User: An isoleucine on a helix sits amid the site this nanobody faces on HPr, a phosphocarrier protein from Bacillota.

The target sequence is: MTKKMQLARIEDVKAFVRFAMTRDYDMELSSGRYVVDAKSIMGIFSLDLTRPMVLTAHCDADAELDAAVAPYLYTEE

The starting nanobody is: EVQLQESGGGLVQAGGSLRLSCAASGRTSSILAVGWFRQAPGKEREFVAEILWSSGSTYYADSVKGRFTISRDNAKNTVYLQMNSLKPEDTAVYYCAAVTRSDGLWDYWGQGTQVTVSS

Predicted complex (target, then binder):
């Protein structure tokens, strides 16, 4: 499962990581050539937060994930 | 432990420019990000801008986008806020703050510097 999103602010990163830490499954965030563990705030701080990123969640369906990602979903124009 | 000191505040006419500085000292290698906040009399402190130390990623409040620019000089352990096209509503005490831990937010704060924009 993948979602295109942006964690533009430090507060957004911390909030999303707090959610991610509650999940049993692996999640990654990718930006260009870089892939980091979505549960690692230090890893995410190494990314360029001015750009959108792709969340890869290794799960089938998770309504709580959908709700947690919704504020950060990125739509191209 | 990190100590932060703001400077560069003052009185400026609307439309003018100022550059604020935030000099960091102490355990500066622990700094993950620096941000600027402001507080006008009778109002809650509001976020202005932030910059990540390593990547240089920036983020701005909507009210200052296009007018303010945050930057860093890692060699001097200093973060700057370039404020252009100033408006009377930008009048406030400006604070810099630092994030030094992955599990905290703004852990360290400066004393503040006054910016007054006259019409």
């Amino acid at each position: 499962m993948t979602k295109k999103m942006q964690l533009a602010r430090i507060e957004d990163v911390k909030a999303f990581v707090r959610f991610a830490m509650t999940r049993d499954y692996d999640m990654e965030l990718s930006s260009g050539r870089y892939v980091v563990d979505a549960k690692s705030i230090m890893g995410i701080f190494s990314l360029d937060l001015t750009r959108p990123m792709v969340l890869t969640a290794h799960c089938d369906a998770d309504a709580e994930l959908d709700a947690a990602v919704a504020p950060y979903l990125y739509t191209e124009e | 432990e990190v100590q932060l000191q703001e400077s560069g505040g003052g009185l400026v006419q609307a439309g003018g420019s100022l550059r604020l500085s935030c000099a960091a000292s102490g355990r500066t290698s622990s700094i993950l990000a620096v941000g600027w906040f402001r507080q006008a009399p009778g109002k809650e402190r509001e976020f202005v801008a932030e910059i990540l130390w390593s990547s240089g990623s920036t983020y701005y409040a909507d009210s200052v986008k296009g007018r303010f620019t945050i930057s860093r000089d890692n060699a001097k352990n200093t973060v700057y806020l370039q404020m252009n096209s100033l408006k009377p509503e930008d009048t406030a005490v400006y604070y810099c703050a630092a994030v030094t831990r992955s599990d905290g937010l703004w852990d360290y704060w400066g004393q503040g510097t006054q910016v007054t924009v006259s019409s």

How does the modelled complex fit together?

Advisor: That isoleucine is target I10, numbering each chain sequentially rather than by an antibody scheme. Binder A33, E50, L52, V99 and W106 surround it. Binder L32 meets target M42 and F45, S57 meets target D48 and L49, Y59 covers target A8 and R9, and G104 and L105 reach target K14. All structures here are computed, so every binding effect is a prediction rather than a measurement.

User: Real talk, is D103S in the binder bad news for binding?

Advisor: No, the predicted news is neutral. This CDR3 aspartate only grazes target K14, and serine makes no lasting contact, although the binder settles in a different pose. The starting design remains the current lead.

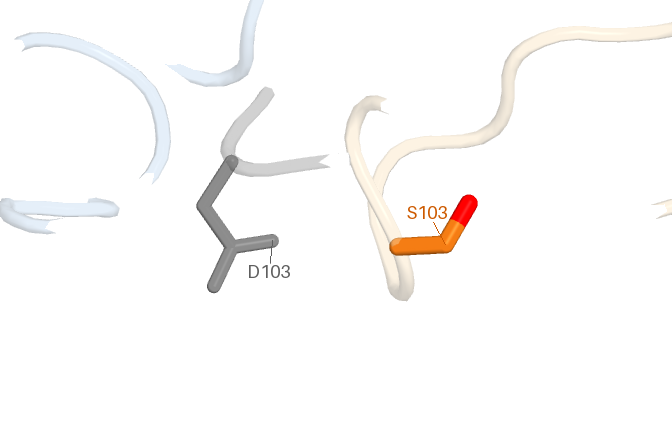
D103S with the old binder overlaid on the new pose, old side chain gray and new orange; target residues, blue in close-ups, are too distant to appear. Here and below, any dashes link polar atoms that lie close in one sampled model; the discussion ignores those that don't recur across predictions.

User: Is L32R/L52A tolerated without loss of affinity?

Advisor: No, predicted affinity falls. In CDR1, L32 rests against target M42 and F45, while L52 in CDR2 touches target I10, F45 and L49. The variant has no reliable pose. Adding charge beside this greasy surface and shortening a leucine could each hurt.

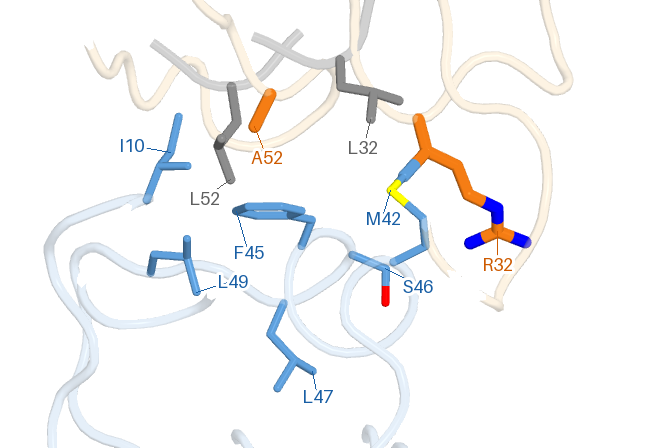
L32R/L52A near target I10, M42, F45 and L49.

User: Classify L52I/S55G as affinity-enhancing, affinity-reducing or neutral.

Advisor: Affinity-enhancing in the prediction, so it becomes the current lead. Isoleucine keeps the leucine's partners, target I10, F45 and L49. Nearby in CDR2, S55 skims target F45, S46 and L47, whereas glycine skims only F45. Better shape matching or a freer turn might help, but the contacts don't say which.

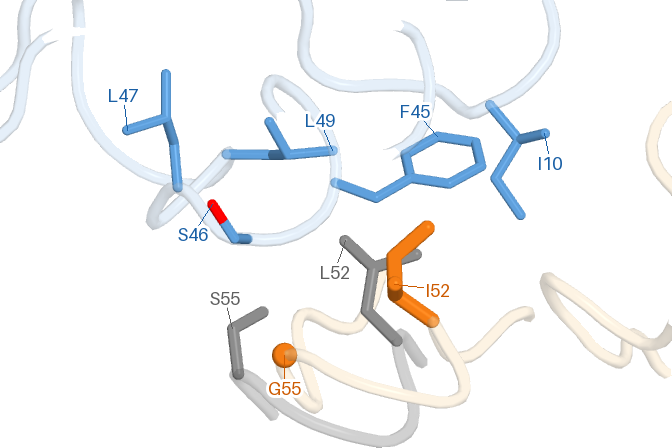
L52I/S55G near target I10, F45, S46, L47 and L49.

User: Can you tell me whether L105F/W106F improves or worsens binding?

Advisor: It worsens predicted binding sharply. In CDR3, L105 lies against target E11 and K14, and W106 against target I10. With two phenylalanines, no dependable pose emerges. Both positions stay hydrophobic, so shape probably matters to at least one.

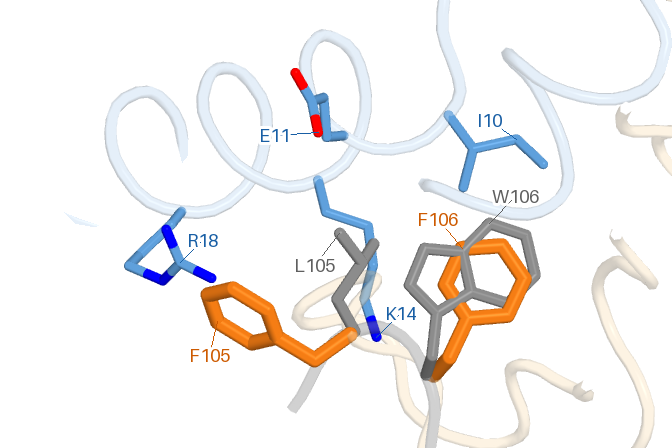
L105F/W106F overlaid on the earlier pose, near target I10, E11, K14 and R18.

User: Is G104L bad news for binding?

Advisor: No, good news: predicted binding rises, and this is now the current lead. The CDR3 glycine offers only a backbone hydrogen bond to target K14. Leucine instead nestles against target I10, K14, I41 and F45, plausibly covering exposed hydrophobic surface. The gain comes even though binder L32 loses target F45, and binder A33 and V99 ease away from I10.

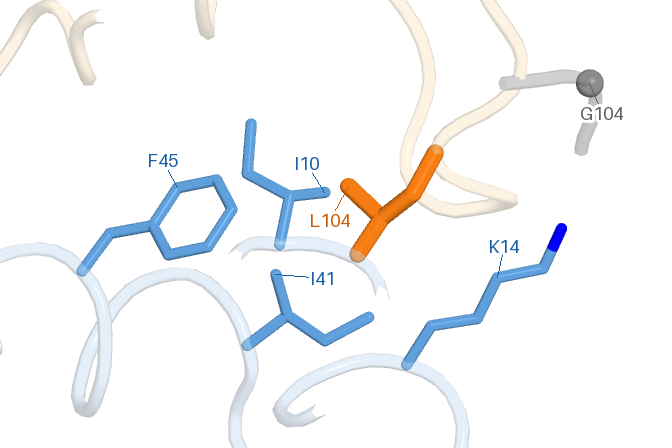
G104L with the old binder overlaid on the new pose, near target I10, K14, I41 and F45.

User: Does affinity survive I52M/S54Y?

Advisor: No, the predicted loss is large. I52 fits among target I10, F45 and L49, while S54, also in CDR2, brushes target F45 and S46. The variant cannot be placed with confidence. Flexible methionine may fit less snugly, or tyrosine may crowd the loop's edge.

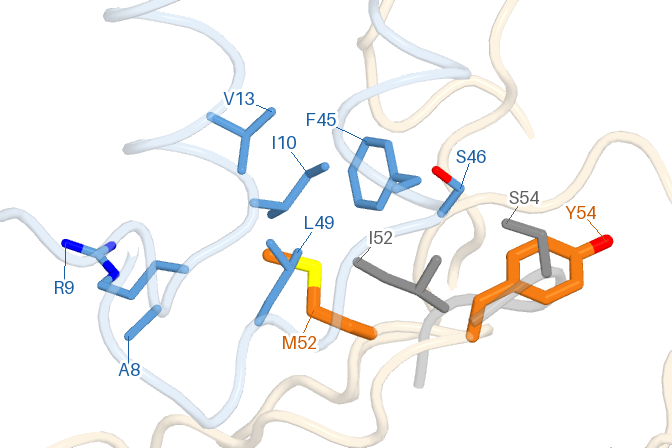
I52M/S54Y near target I10, F45, S46 and L49.

User: How would you classify T58E/Y59D?

Advisor: Strongly affinity-reducing, as modelled. In CDR2, T58 is only just in reach of target A8 and T50, but Y59 lies against target A8 and R9. The acidic pair leaves the pose uncertain. Negative charge might seem suited to an arginine, yet it probably cannot replace the ring's broad contact.

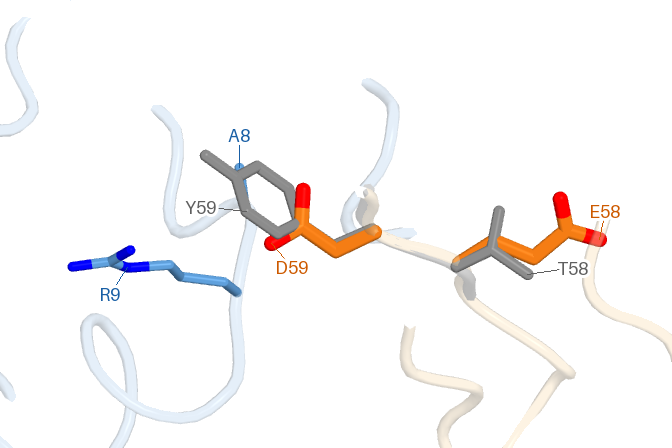
T58E/Y59D overlaid on the earlier pose, near target A8 and R9.

User: Does E50I improve or worsen binding?

Advisor: It worsens it greatly in the prediction. This CDR2 glutamate both touches target I10 and hydrogen-bonds to its backbone, and isoleucine yields no trustworthy pose. As a lone substitution, it is informative: I10's side chain is greasy, but its backbone appears to need a polar partner.

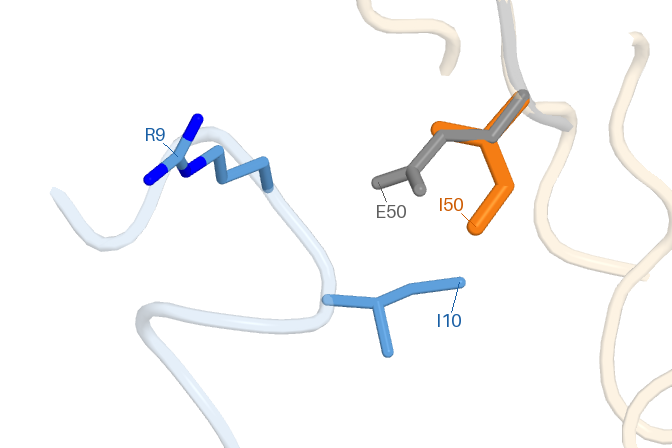
E50I overlaid on the earlier pose, near target R9 and I10.

User: Real talk, does A33N/L104H hurt?

Advisor: Yes, predicted binding suffers badly. A33 in CDR1 sits at the fringe of target I10, and L104 covers target I10, K14, I41 and F45. The variant finds no convincing arrangement. Both substitutions bring polar groups toward a largely nonpolar patch, which may be the trouble.

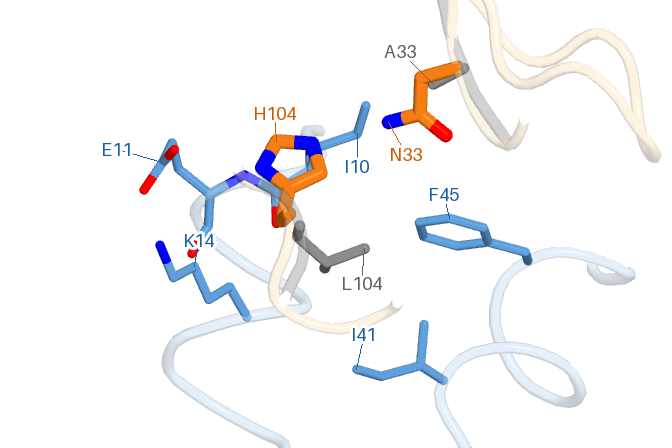
A33N/L104H overlaid on the earlier pose, near target I10, K14, I41 and F45.

User: Is S57G/D103Y tolerated?

Advisor: No, computed affinity drops steeply. In the current lead, CDR2's S57 hydrogen-bonds to the backbone of target L47 and L49 and leans on L49, while D103 only grazes target K14. The new pose is unreliable. Losing the serine hydroxyl is a plausible cause, but tyrosine at 103 could also contribute.

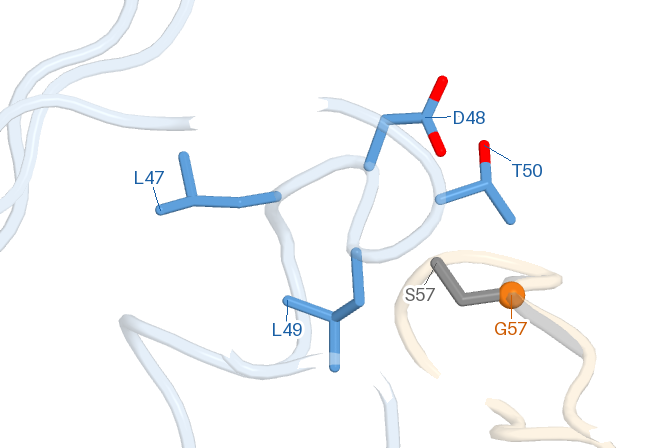
S57G overlaid on the earlier pose, near target L47, D48, L49 and T50.

User: Which class does S54T/S57R fall into?

Advisor: Affinity-reducing, by a wide predicted margin. S54 has little contact with target F45 and S46, whereas S57 fastens onto the target's L47 to L49 loop. No credible pose remains. Arginine is probably too long to reproduce serine's close backbone bonds, though the threonine isn't tested separately.

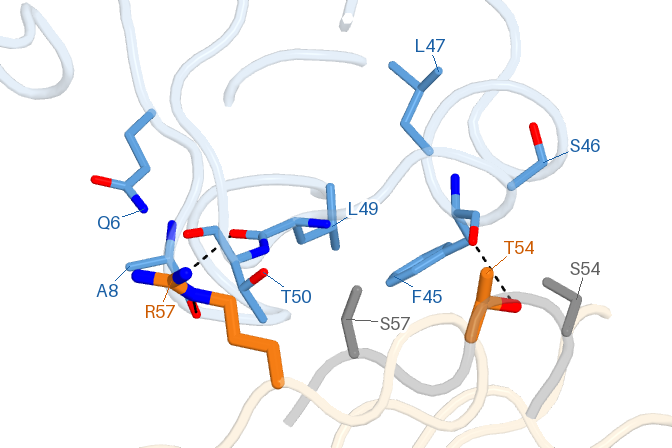
S54T/S57R near target F45, S46, L47 and L49.

User: Can you tell me which way L32F/L104F moves binding?

Advisor: Far downward, in the prediction. Position 32 trades target M42 for F45. F104 touches target K14, I41, M42 and F45 and makes a backbone hydrogen bond to K14, but lacks leucine's contact with I10. Meanwhile, binder S57 loses its whole grip on target L47 and L49. The larger rings may shift the binder, gaining local contact at the expense of a distant anchor.

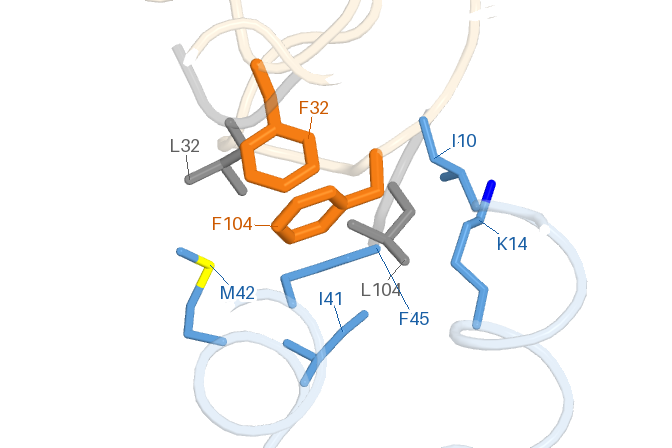
L32F/L104F near target I10, K14, I41, M42 and F45.

User: Is A33Y bad news?

Advisor: Yes, modelled binding suffers heavily. Alanine scarcely reaches target I10, and tyrosine leaves no well-defined pose. A light contact need not mean spare room: with other binder side chains gathered around I10, this position probably has to stay small.

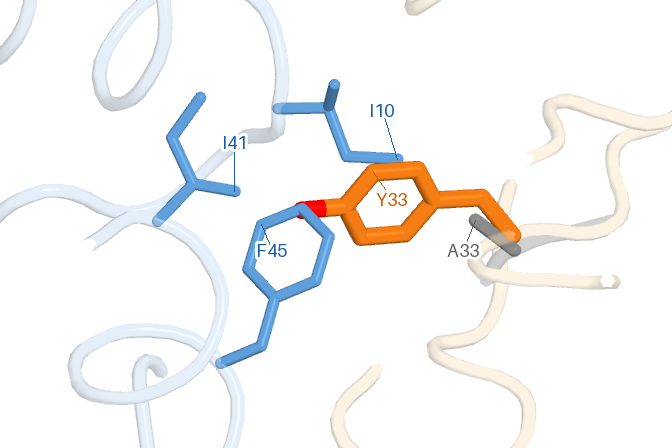
A33Y overlaid on the earlier pose, near target I10, I41 and F45.

User: Can the binder take Y59L/L104P without losing affinity?

Advisor: No, much of the predicted affinity goes. Y59 covers target A8 and R9, L104 covers target I10, K14, I41 and F45, and the variant has no secure placement. Leucine lacks tyrosine's flat face, and proline both shortens the reach and constrains CDR3, so either could be responsible.

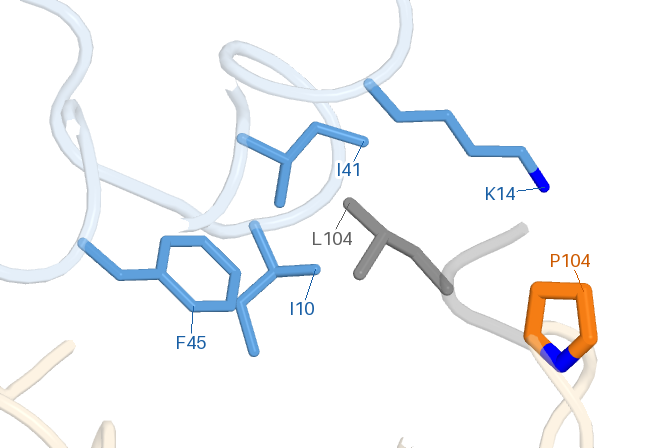
L104P overlaid on the earlier pose, near target I10, K14, I41 and F45.

User: Classify E50W/S57T for me.

Advisor: Severely affinity-reducing, by prediction. E50 bonds to the backbone of target I10, and S57 to that of target L47 and L49. With both changed, the pose is in doubt. Tryptophan, like isoleucine earlier, lacks the glutamate's hydrogen-bond acceptors. Threonine keeps a hydroxyl, and its own effect can't be read from this pair.

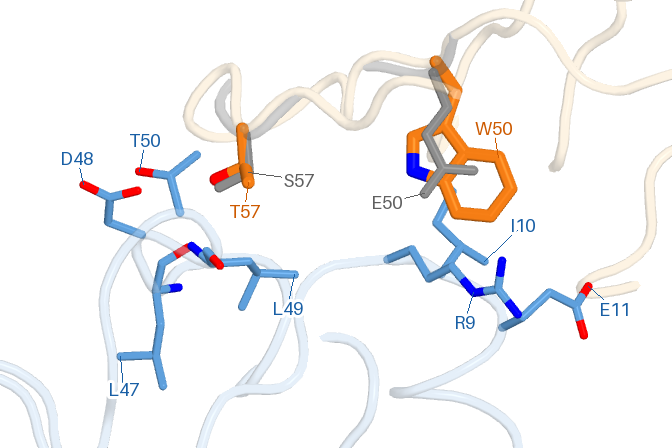
E50W/S57T overlaid on the earlier pose, near target R9, I10, L47 and L49.

User: Is binding better or worse with I52K/Y59W?

Advisor: Much worse, as computed. I52 sits among target I10, F45 and L49, and Y59 against target A8 and R9, but the variant gives no firm pose. Lysine would put a charge into a hydrophobic cluster, a likely cost, and tryptophan may be too bulky for tyrosine's place.

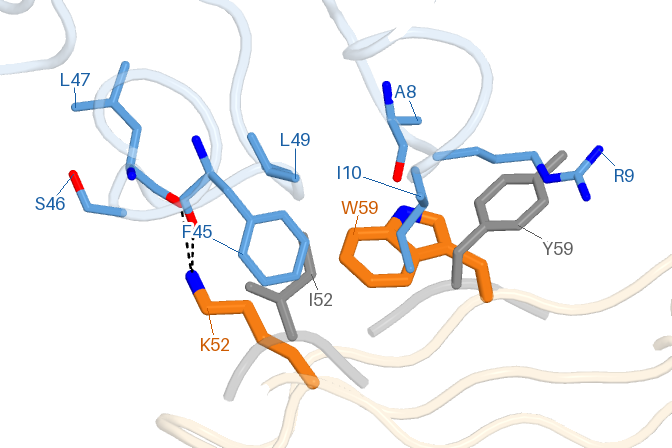
I52K/Y59W near target A8, R9, I10, F45 and L49.

User: Real talk, is D103T a problem for binding?

Advisor: Yes, predicted binding falls a long way. Threonine gives up aspartate's faint touch on target K14. Binder L104 leaves target I10 and F45 while gaining a backbone hydrogen bond to K14, binder L32 regains F45, and binder R101 reaches target M42. CDR3 seems to rearrange, but these contacts don't explain so large a drop, especially as serine here is neutral in the starting design.

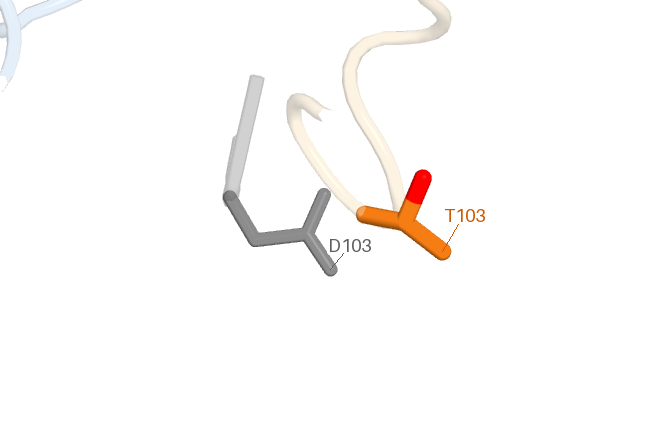
D103T with the old binder overlaid on the new pose, and no target residue near enough to draw.

User: Is L32V/V99M tolerated without loss of affinity?

Advisor: Yes, and predicted affinity even improves, making it the current lead. Valine keeps leucine's contact with target M42. In CDR3, V99 has no consistent contact, whereas the longer methionine reaches target I10. Binder L104 releases I10 and F45 and gains a backbone hydrogen bond to target K14. That shift also accompanies D103T, so methionine covering I10 may make the difference, although valine's share isn't isolated.

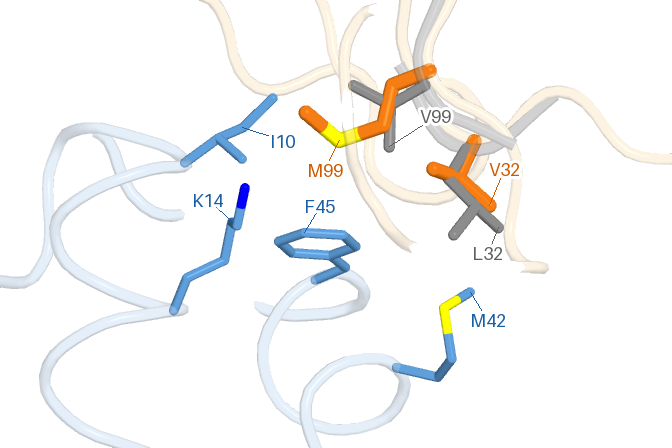
L32V/V99M near target I10, K14, M42 and F45.

User: Is I52Y/S57V enhancing, reducing or neutral?

Advisor: Reducing, and heavily so in the prediction. I52 contacts target I10, F45 and L49, and S57 bonds to the backbone of target L47 and L49. No pose is convincing afterward. Tyrosine may overfill the space, and valine has no hydroxyl to offer.

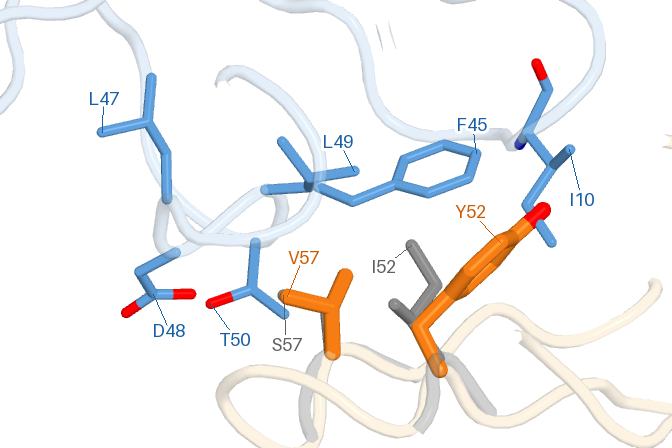
I52Y/S57V overlaid on the earlier pose, near target I10, F45, L47 and L49.

User: Which design comes out best overall?

Advisor: The one carrying L32V/L52I/S55G/V99M/G104L. Its predicted binding is far better than the starting design's, with moderate confidence in the interface.

Its sequence is: EVQLQESGGGLVQAGGSLRLSCAASGRTSSIVAVGWFRQAPGKEREFVAEIIWSGGSTYYADSVKGRFTISRDNAKNTVYLQMNSLKPEDTAVYYCAAMTRSDLLWDYWGQGTQVTVSS

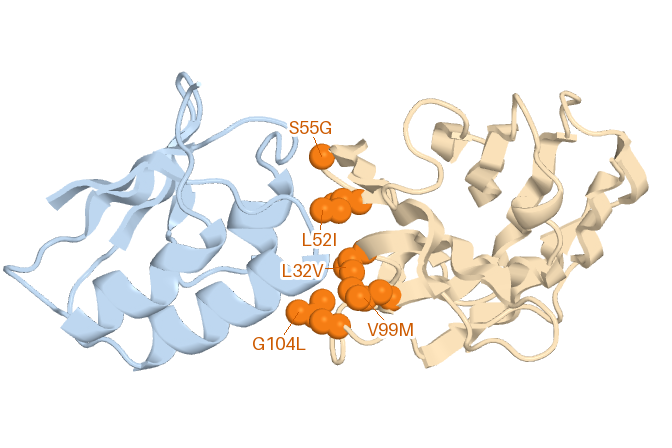
The final complex, target pale blue and binder pale orange, with side chains that differ from the start as orange spheres.

User: So what does this target want from a binder?

Advisor: The predictions favor well-fitted hydrophobic side chains held between polar anchors. Target I10 is the hub, met by binder I52, M99 and W106, with I52 also reaching target F45 and L49. Aliphatic residues suit the neighboring helix, with binder V32 on target M42 and L104 on target I41. Binder Y59 supplies a flat ring for target A8 and R9.

The anchors bond to target backbone: binder E50 to I10, and the small S57 to L47 and L49. The main chain of binder L104 adds a bond to target K14.

The predictions argue against replacing E50, enlarging A33 or assuming the lightly touching D103 is free to change. From paired substitutions, with less certainty, they also disfavor replacing S57 or Y59, putting charged or polar groups against the hydrophobic patch, and introducing aromatic rings at 32, 52 or 104.